# Designing a minibinder for a rubrerythrin diiron-binding protein

The target is a rubrerythrin diiron-binding domain-containing protein from Bacillota.

Target sequence: MQEIFLLEDLLDVLIDIEIMGQGHYKDLANQAEEETLTELFKALAKQEEAHEKLYKSLKEQYVNYTTSDVDEEYMAYLDALIKDNIDFMTQKKEVMSLEEAFDLAFRLEKDTILFLREAQRHLPKAEHDKIDGLVAQEQSHIVMLRQYRSQMI

Starting binder: NFEEFIEKLDELLEIFKEDDLTEEELVKLMKALVDLFDEFLDDDDGGDDDFDFFDDGDDEDIAEDDFIFNQKATELPRYFFQRILELRKERQ

Predicted complex (target, then binder):
Amino acid sequence: MQEIFLLEDLLDVLIDIEIMGQGHYKDLANQAEEETLTELFKALAKQEEAHEKLYKSLKEQYVNYTTSDVDEEYMAYLDALIKDNIDFMTQKKEVMSLEEAFDLAFRLEKDTILFLREAQRHLPKAEHDKIDGLVAQEQSHIVMLRQYRSQMI
Amino acid sequence: NFEEFIEKLDELLEIFKEDDLTEEELVKLMKALVDLFDEFLDDDDGGDDDFDFFDDGDDEDIAEDDFIFNQKATELPRYFFQRILELRKERQ
Repeated sequence: MQEIFLLEDLLDVLIDIEIMGQGHYKDLANQAEEETLTELFKALAKQEEAHEKLYKSLKEQYVNYTTSDVDEEYMAYLDALIKDNIDFMTQKKEVMSLEEAFDLAFRLEKDTILFLREAQRHLPKAEHDKIDGLVAQEQSHIVMLRQYRSQMI
Repeated sequence: NFEEFIEKLDELLEIFKEDDLTEEELVKLMKALVDLFDEFLDDDDGGDDDFDFFDDGDDEDIAEDDFIFNQKATELPRYFFQRILELRKERQ
């Protein structure tokens, strides 16, 4: 039976989501008909790039890090979440409407928050304020995307 | 360096808070933000190859810098979007 490093696996998922998010916000910038939205989406793509670098740094800092005991039911839950993310990432979207593109952005942001909270459970308390800050940034993205969709689309 | 980046970011944030900005000025400011992030994210200089600067035994400075960077990045897109919404309401 192989030992599972939950934190490393969760950080890998976060990195994958950020890479997809970077590309998606760049695509939204290219589709935008207004220059203000183009620059907004470019800035969001840069924030996702900064997040990717941060997750990679955390992964290197906490190599082989293990936390307290984890029961089998929680392990099965995390395994299902990780596998669902892998399936989602391998289902390449081809062409999507603007509404579908916002739905994808909502999903990526929500998934990021979900995995950030799970990763936080396995990080030392000293890192928790950093994770709270990252969650606040993703929450800000969700609010902004919703407001844009409801008021400008 | 990081301190210069934060100073420039703070300057951009103060300009975004002005209520007279046109859409054209907001676009220029957001372009400046994107350029500033590009400079910071590319500021690894590559010539050092010391990718383990986290290993010098004082990681708190690096972690604090990442935290400050992310916090300010949260504020700017929110202010930018609020200004766009306000400008659109004024046209109605």

Nothing here is measured in a lab: every structure is computed, and every outcome is a model's prediction about the interface.

## A73T and F81Y

Q: What happens with A73T and F81Y, both in the binder's third helix?

A: The variant ranks far worse than the starting design, our first reference. There, A73 makes a backbone hydrogen bond to target Q47, and F81 nestles against target L40, M144, Q147 and Y148. Both replacements add bulk and a hydroxyl, but the model cannot place the variant reliably, so the cause stays open.

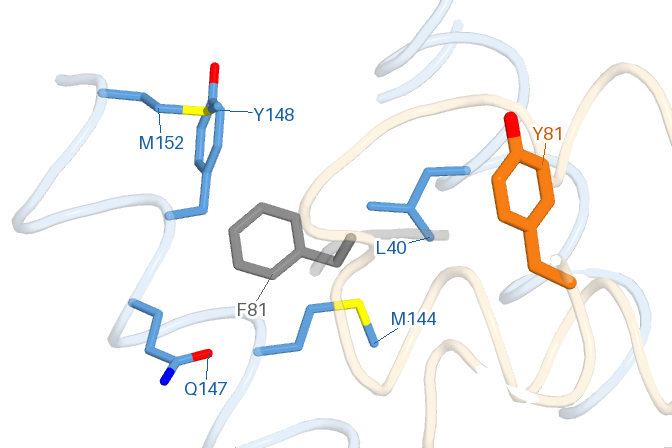
F81Y laid onto the earlier design's pose near target L40, M144 and Y148, with the old side chain gray, the new one orange and target residues blue. Each close-up shows one of several predicted models, with close polar atoms joined by dashes; the text goes by what most predictions agree on, which may be fewer bonds.

## D38G and F81Y

Q: How does F81Y fare alongside D38G in helix 2?

A: This pair is predicted to be very damaging, and no dependable binding pose emerges. Glycine gives up D38's salt bridge to target K46 and tends to loosen helices. Either effect could matter, as could the tyrosine.

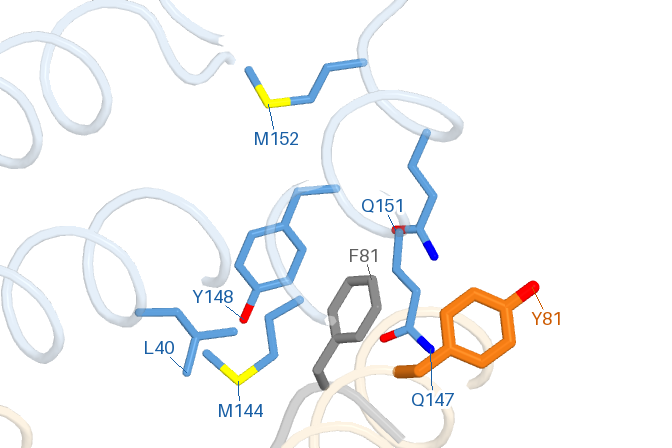
F81Y with target L40, M144, Q147 and Y148.

## D44F

Q: What does D44F do at the end of helix 2?

A: It ranks better and becomes the reference. Neither side chain touches the target consistently, so direct contacts don't explain the gain. Elsewhere, binder D45 gains a salt bridge to target K53, while binder F67 and N70 meet target G133 and A50, respectively. Removing a charge from this acidic stretch may help the binder settle.

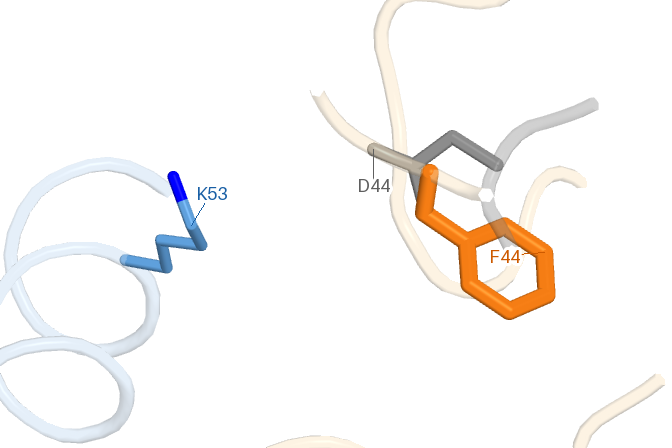
D44F and target K53.

## D45E and N70P

Q: And D45E, in the loop after helix 2, with N70P in helix 3?

A: The combination is expected to hurt badly, leaving the binder's placement uncertain. In the reference, D45 pairs with target K53, while N70 touches target A50 and hydrogen bonds to H51. Glutamate keeps the charge, whereas proline removes the side-chain amide and can kink a helix. That makes N70P the likelier culprit, though it is not tested alone.

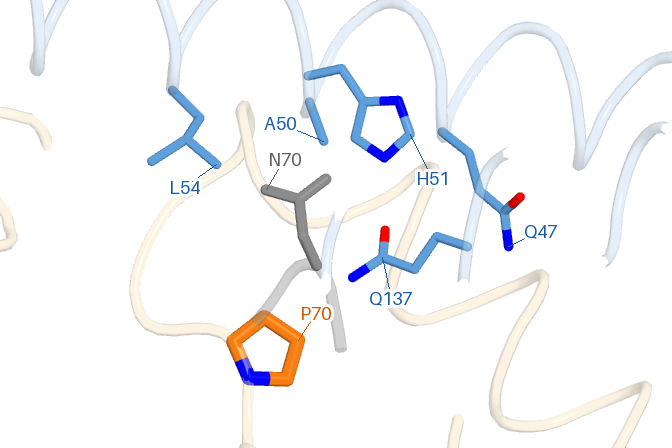
N70P laid onto the earlier design's pose near target Q47, A50 and H51.

## K31R and I84V

Q: What comes of K31R in helix 2 and I84V in helix 3?

A: The variant ranks worse. K31 forms a salt bridge with target E35, and arginine bridges to both E35 and E39. V84 rests on target T36, which isoleucine only grazes. These look like gains, but binder D66, F67 and N70 lose contacts with target L54, K130 and A50, respectively. Binder F54 moves onto the first two, perhaps a poor substitute.

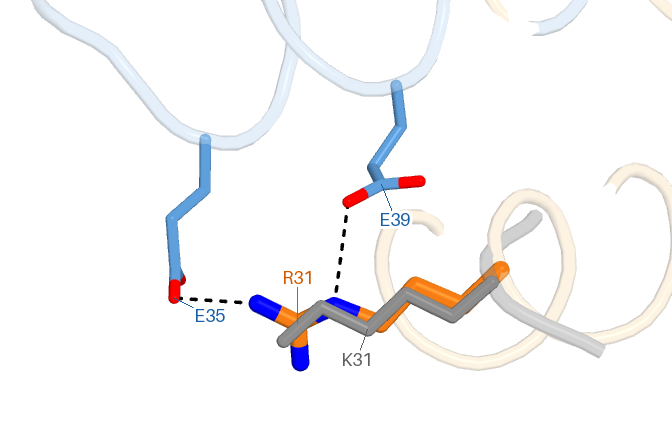
K31R with target E35 and E39.

## E64D and F81K

Q: How do E64D and F81K play out in helix 3?

A: They rank far worse, with no trustworthy pose. Aspartate shortens a side chain that lies against target K130. Lysine puts a charge where F81 meets the nonpolar surfaces of target L40, M144 and Y148, plausibly the larger cost.

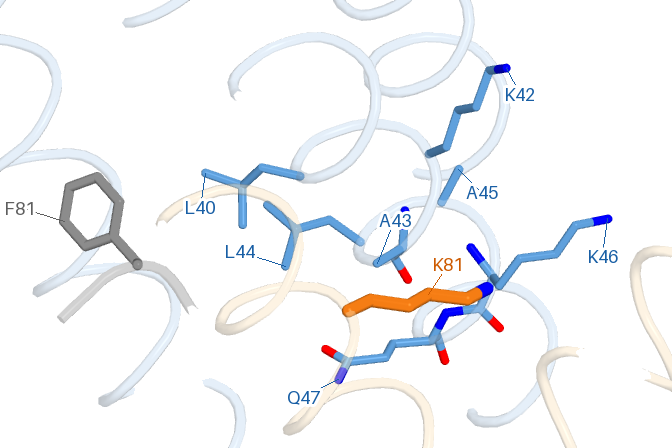
F81K laid onto the earlier design's pose, with target L40, A43, L44 and Q47.

## F37W and F81Y

Q: What about F37W in helix 2 together with F81Y?

A: Both are predicted to be tolerated, with no real change, so the reference stays. W37 keeps the contact with target K46 and extends to Q47. Y81 retains the phenylalanine's partners and adds target L37, while binder E23 and V27 leave target T36 and binder D66 leaves L54. Tyrosine can therefore fit at 81. Its earlier poor showings may reflect the accompanying mutations or the absence of D44F.

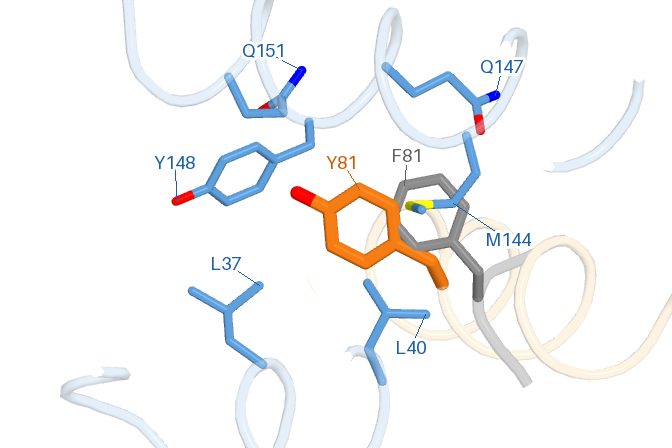
F81Y among target L37, L40, M144, Q147 and Y148.

## D66E and P77M

Q: What is the effect of D66E and P77M, both in helix 3?

A: The pair is predicted to be advantageous and joins D44F in the reference. P77 touches only target A43, whereas methionine also reaches L44, Q47 and M144. A flexible, nonpolar side chain seems suited to this patch, and losing proline may steady the helix. E66 stays against target L54, adds A50, and trades a hydrogen bond to S57 for one to the L54 backbone. Either mutation could account for the gain.

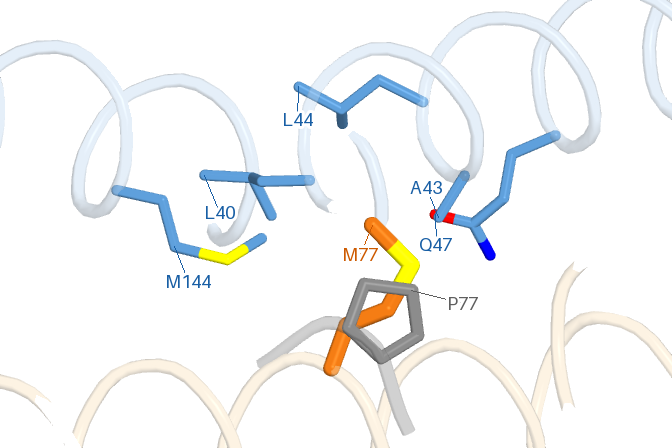
P77M with target L40, A43, L44, Q47 and M144.

## R88M

Q: How does R88M, late in helix 3, compare?

A: It ranks about the same and is not kept. Arginine's salt bridge to target E34 and hydrogen bond to T36 disappear, and methionine leans on target Q151 instead. Those polar links appear dispensable, perhaps because water competes for them at the interface's edge.

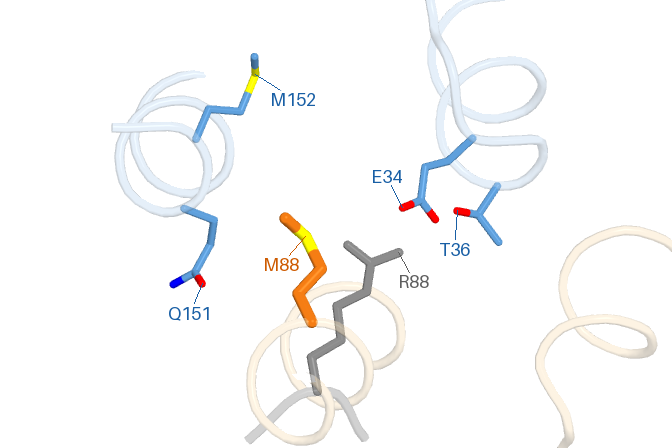
R88M with target E34, T36 and Q151.

## L85R and K89R

Q: What do L85R and K89R do near the end of helix 3?

A: They are expected neither to help nor to hurt, and the reference stands. L85 lies against target Q151, while arginine turns to Q147 and hydrogen bonds with it. These polar neighbours seem to accept either kind of side chain. Position 89 makes no lasting target contact as lysine or arginine.

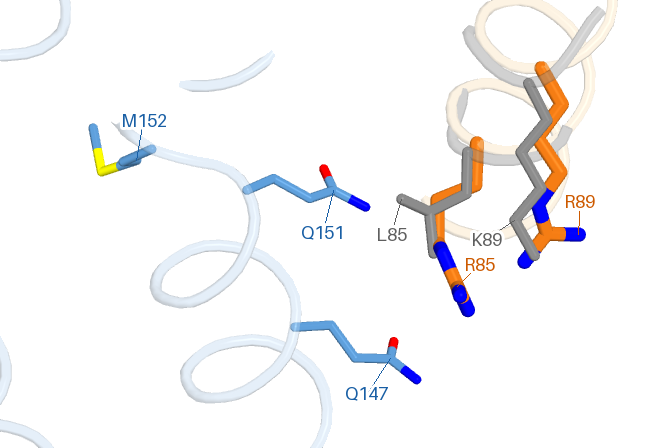
L85R and K89R near target Q147, Q151 and M152.

## R88T

Q: And threonine at binder position 88?

A: R88T is predicted to be tolerated, with no gain to carry forward. The short side chain gives up target E34 and T36 and touches M152. With methionine also accepted, this position looks permissive.

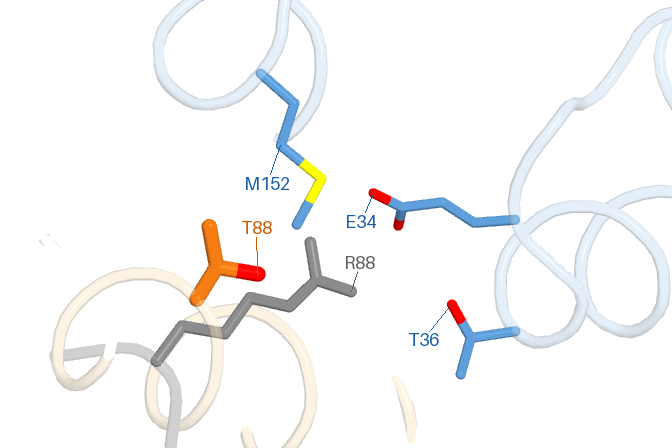
R88T with target E34, T36 and M152.

## F37R

Q: What happens with F37R in helix 2?

A: This single mutation ranks far worse. Arginine touches target K46 and Q47 just as phenylalanine does, and binder F67 loses target L134. The contacts alone say little, but a positive charge beside K46 is plausibly unfavorable. An uncharged ring can cover the lysine's hydrocarbon stem without repulsion, which also fits the tolerance of tryptophan.

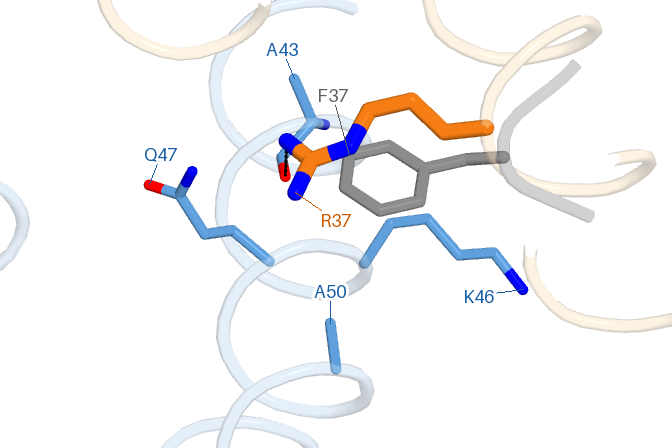
F37R with target A43, K46, Q47 and A50.

## E60D and T74I

Q: How do E60D, in the loop before helix 3, and T74I, within that helix, fare?

A: The ranking is essentially unchanged, so neither is adopted. The shorter D60 loses a hydrogen bond to target Q61 and only brushes it. I74 gives up threonine's hydrogen bond to target Q47 but lies against Q47, Q137 and S140. Extra surface contact may offset the lost bonds.

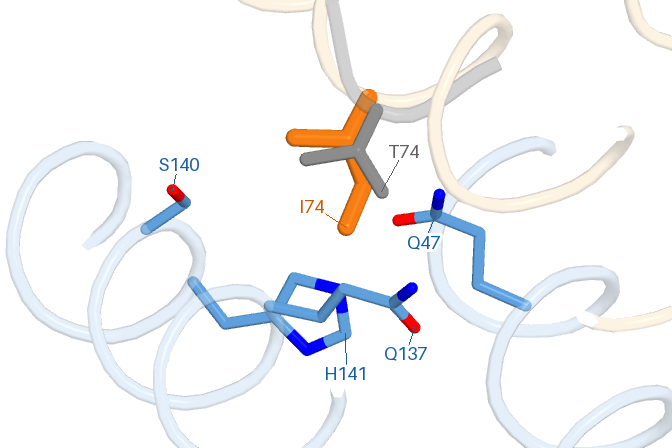
T74I with target Q47, Q137 and S140.

## V34P and E66D

Q: What follows from V34P in helix 2 and E66D in helix 3?

A: The variant is predicted to be highly damaging. V34 sits against target K42 and A43, but proline merely skims E39, and nearby binder F37 loses target K46 and Q47. D66 swaps target A50 and L54 for a salt bridge to K53. Since earlier references carry D66, a proline distorting helix 2 is the stronger suspect.

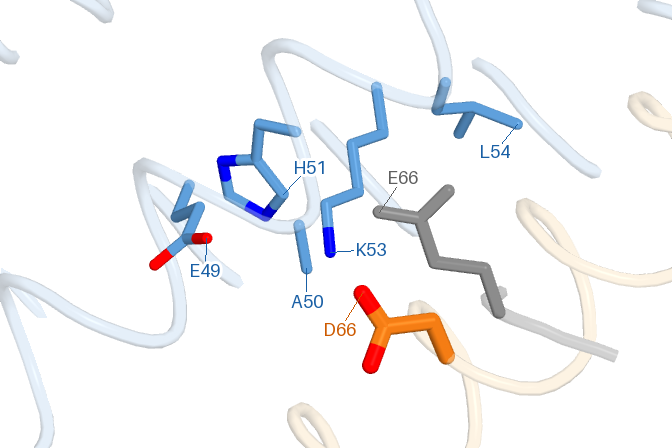
E66D with target A50, K53 and L54.

## N70T and F81T

Q: What do two threonines in helix 3, N70T and F81T, bring?

A: The variant ranks far better and becomes the reference. T70 keeps the backbone hydrogen bond to target Q47, fits against Q47 and H51, and adds a hydrogen bond to Q137. T81 loses target Q147 but still touches M144 and Y148, now hydrogen bonding to the latter. Binder M77 also reaches target L40. Compact side chains with hydroxyls may let the helix sit more snugly, though their separate contributions are unknown.

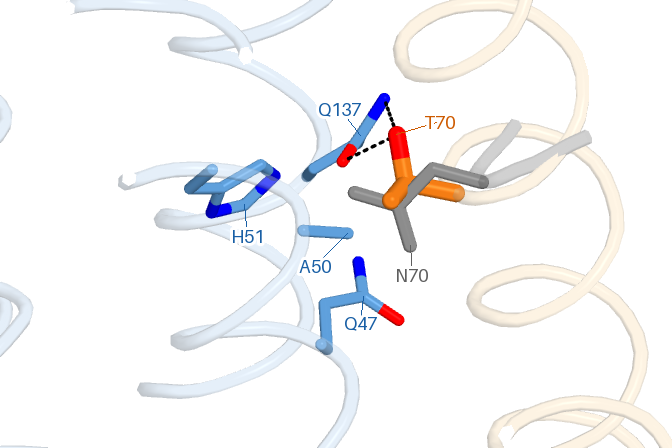
N70T with target Q47, H51 and Q137.

## I62S and F80Y

Q: What about I62S, in the loop before helix 3, with F80Y in that helix?

A: They rank level with the reference and are left out. Serine replaces isoleucine's contacts with target S57 and Q61, and its backbone hydrogen bond to K130, with a hydrogen bond to S57. Y80 keeps the ring against target T36 and L40 and adds a hydrogen bond to the T36 backbone. The gains and losses may cancel.

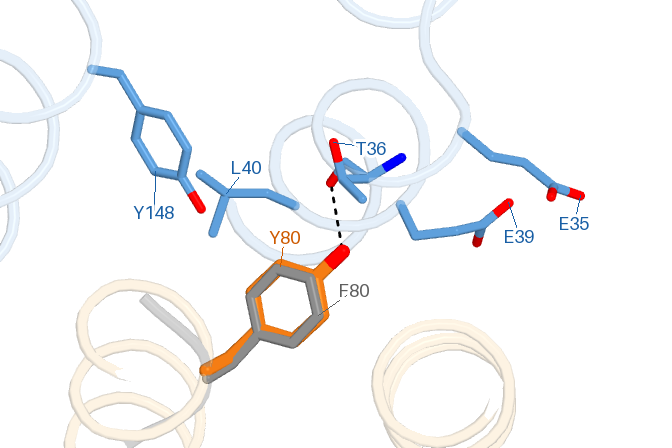
F80Y with target T36, E39 and L40.

## What this target wants from a binder

The best design carries D44F, D66E, N70T, P77M and F81T. It ranks far better than the start, with a confidently predicted interface.

Final binder: NFEEFIEKLDELLEIFKEDDLTEEELVKLMKALVDLFDEFLDDFDGGDDDFDFFDDGDDEDIAEDEFIFTQKATELMRYFTQRILELRKERQ

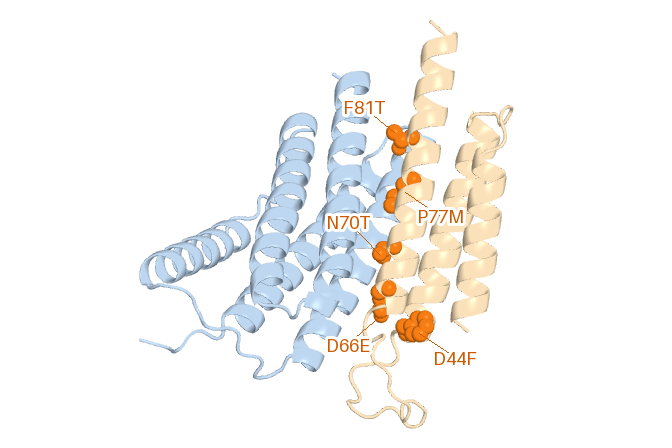
The final complex, with the target pale blue, the binder pale orange and side chains that differ from the start as orange spheres.

The predictions favor a binder that presents two intact helices. On helix 3, they favor methionine at 77 against target L40, A43, L44 and M144, with a ring at 80 over T36 and L40. They also favor threonines at 70 and 81, hydrogen bonding to target Q137 and Y148, and glutamate at 66 against L54. These substitutions arrive in pairs, so credit is shared.

On helix 2, the clearest preference is an aromatic side chain at 37 beside target K46. The best design also keeps V34 against target K42 and A43, and salt bridges from binder K31, D38 and D45 to target E35, K46 and K53, respectively. Phenylalanine is favored over aspartate at 44, apparently indirectly.

Binder positions 74, 85, 88 and 89 look forgiving. The predictions argue against arginine at 37 and, less directly, against lysine at 81, glycine at 38 and proline at 34 or 70.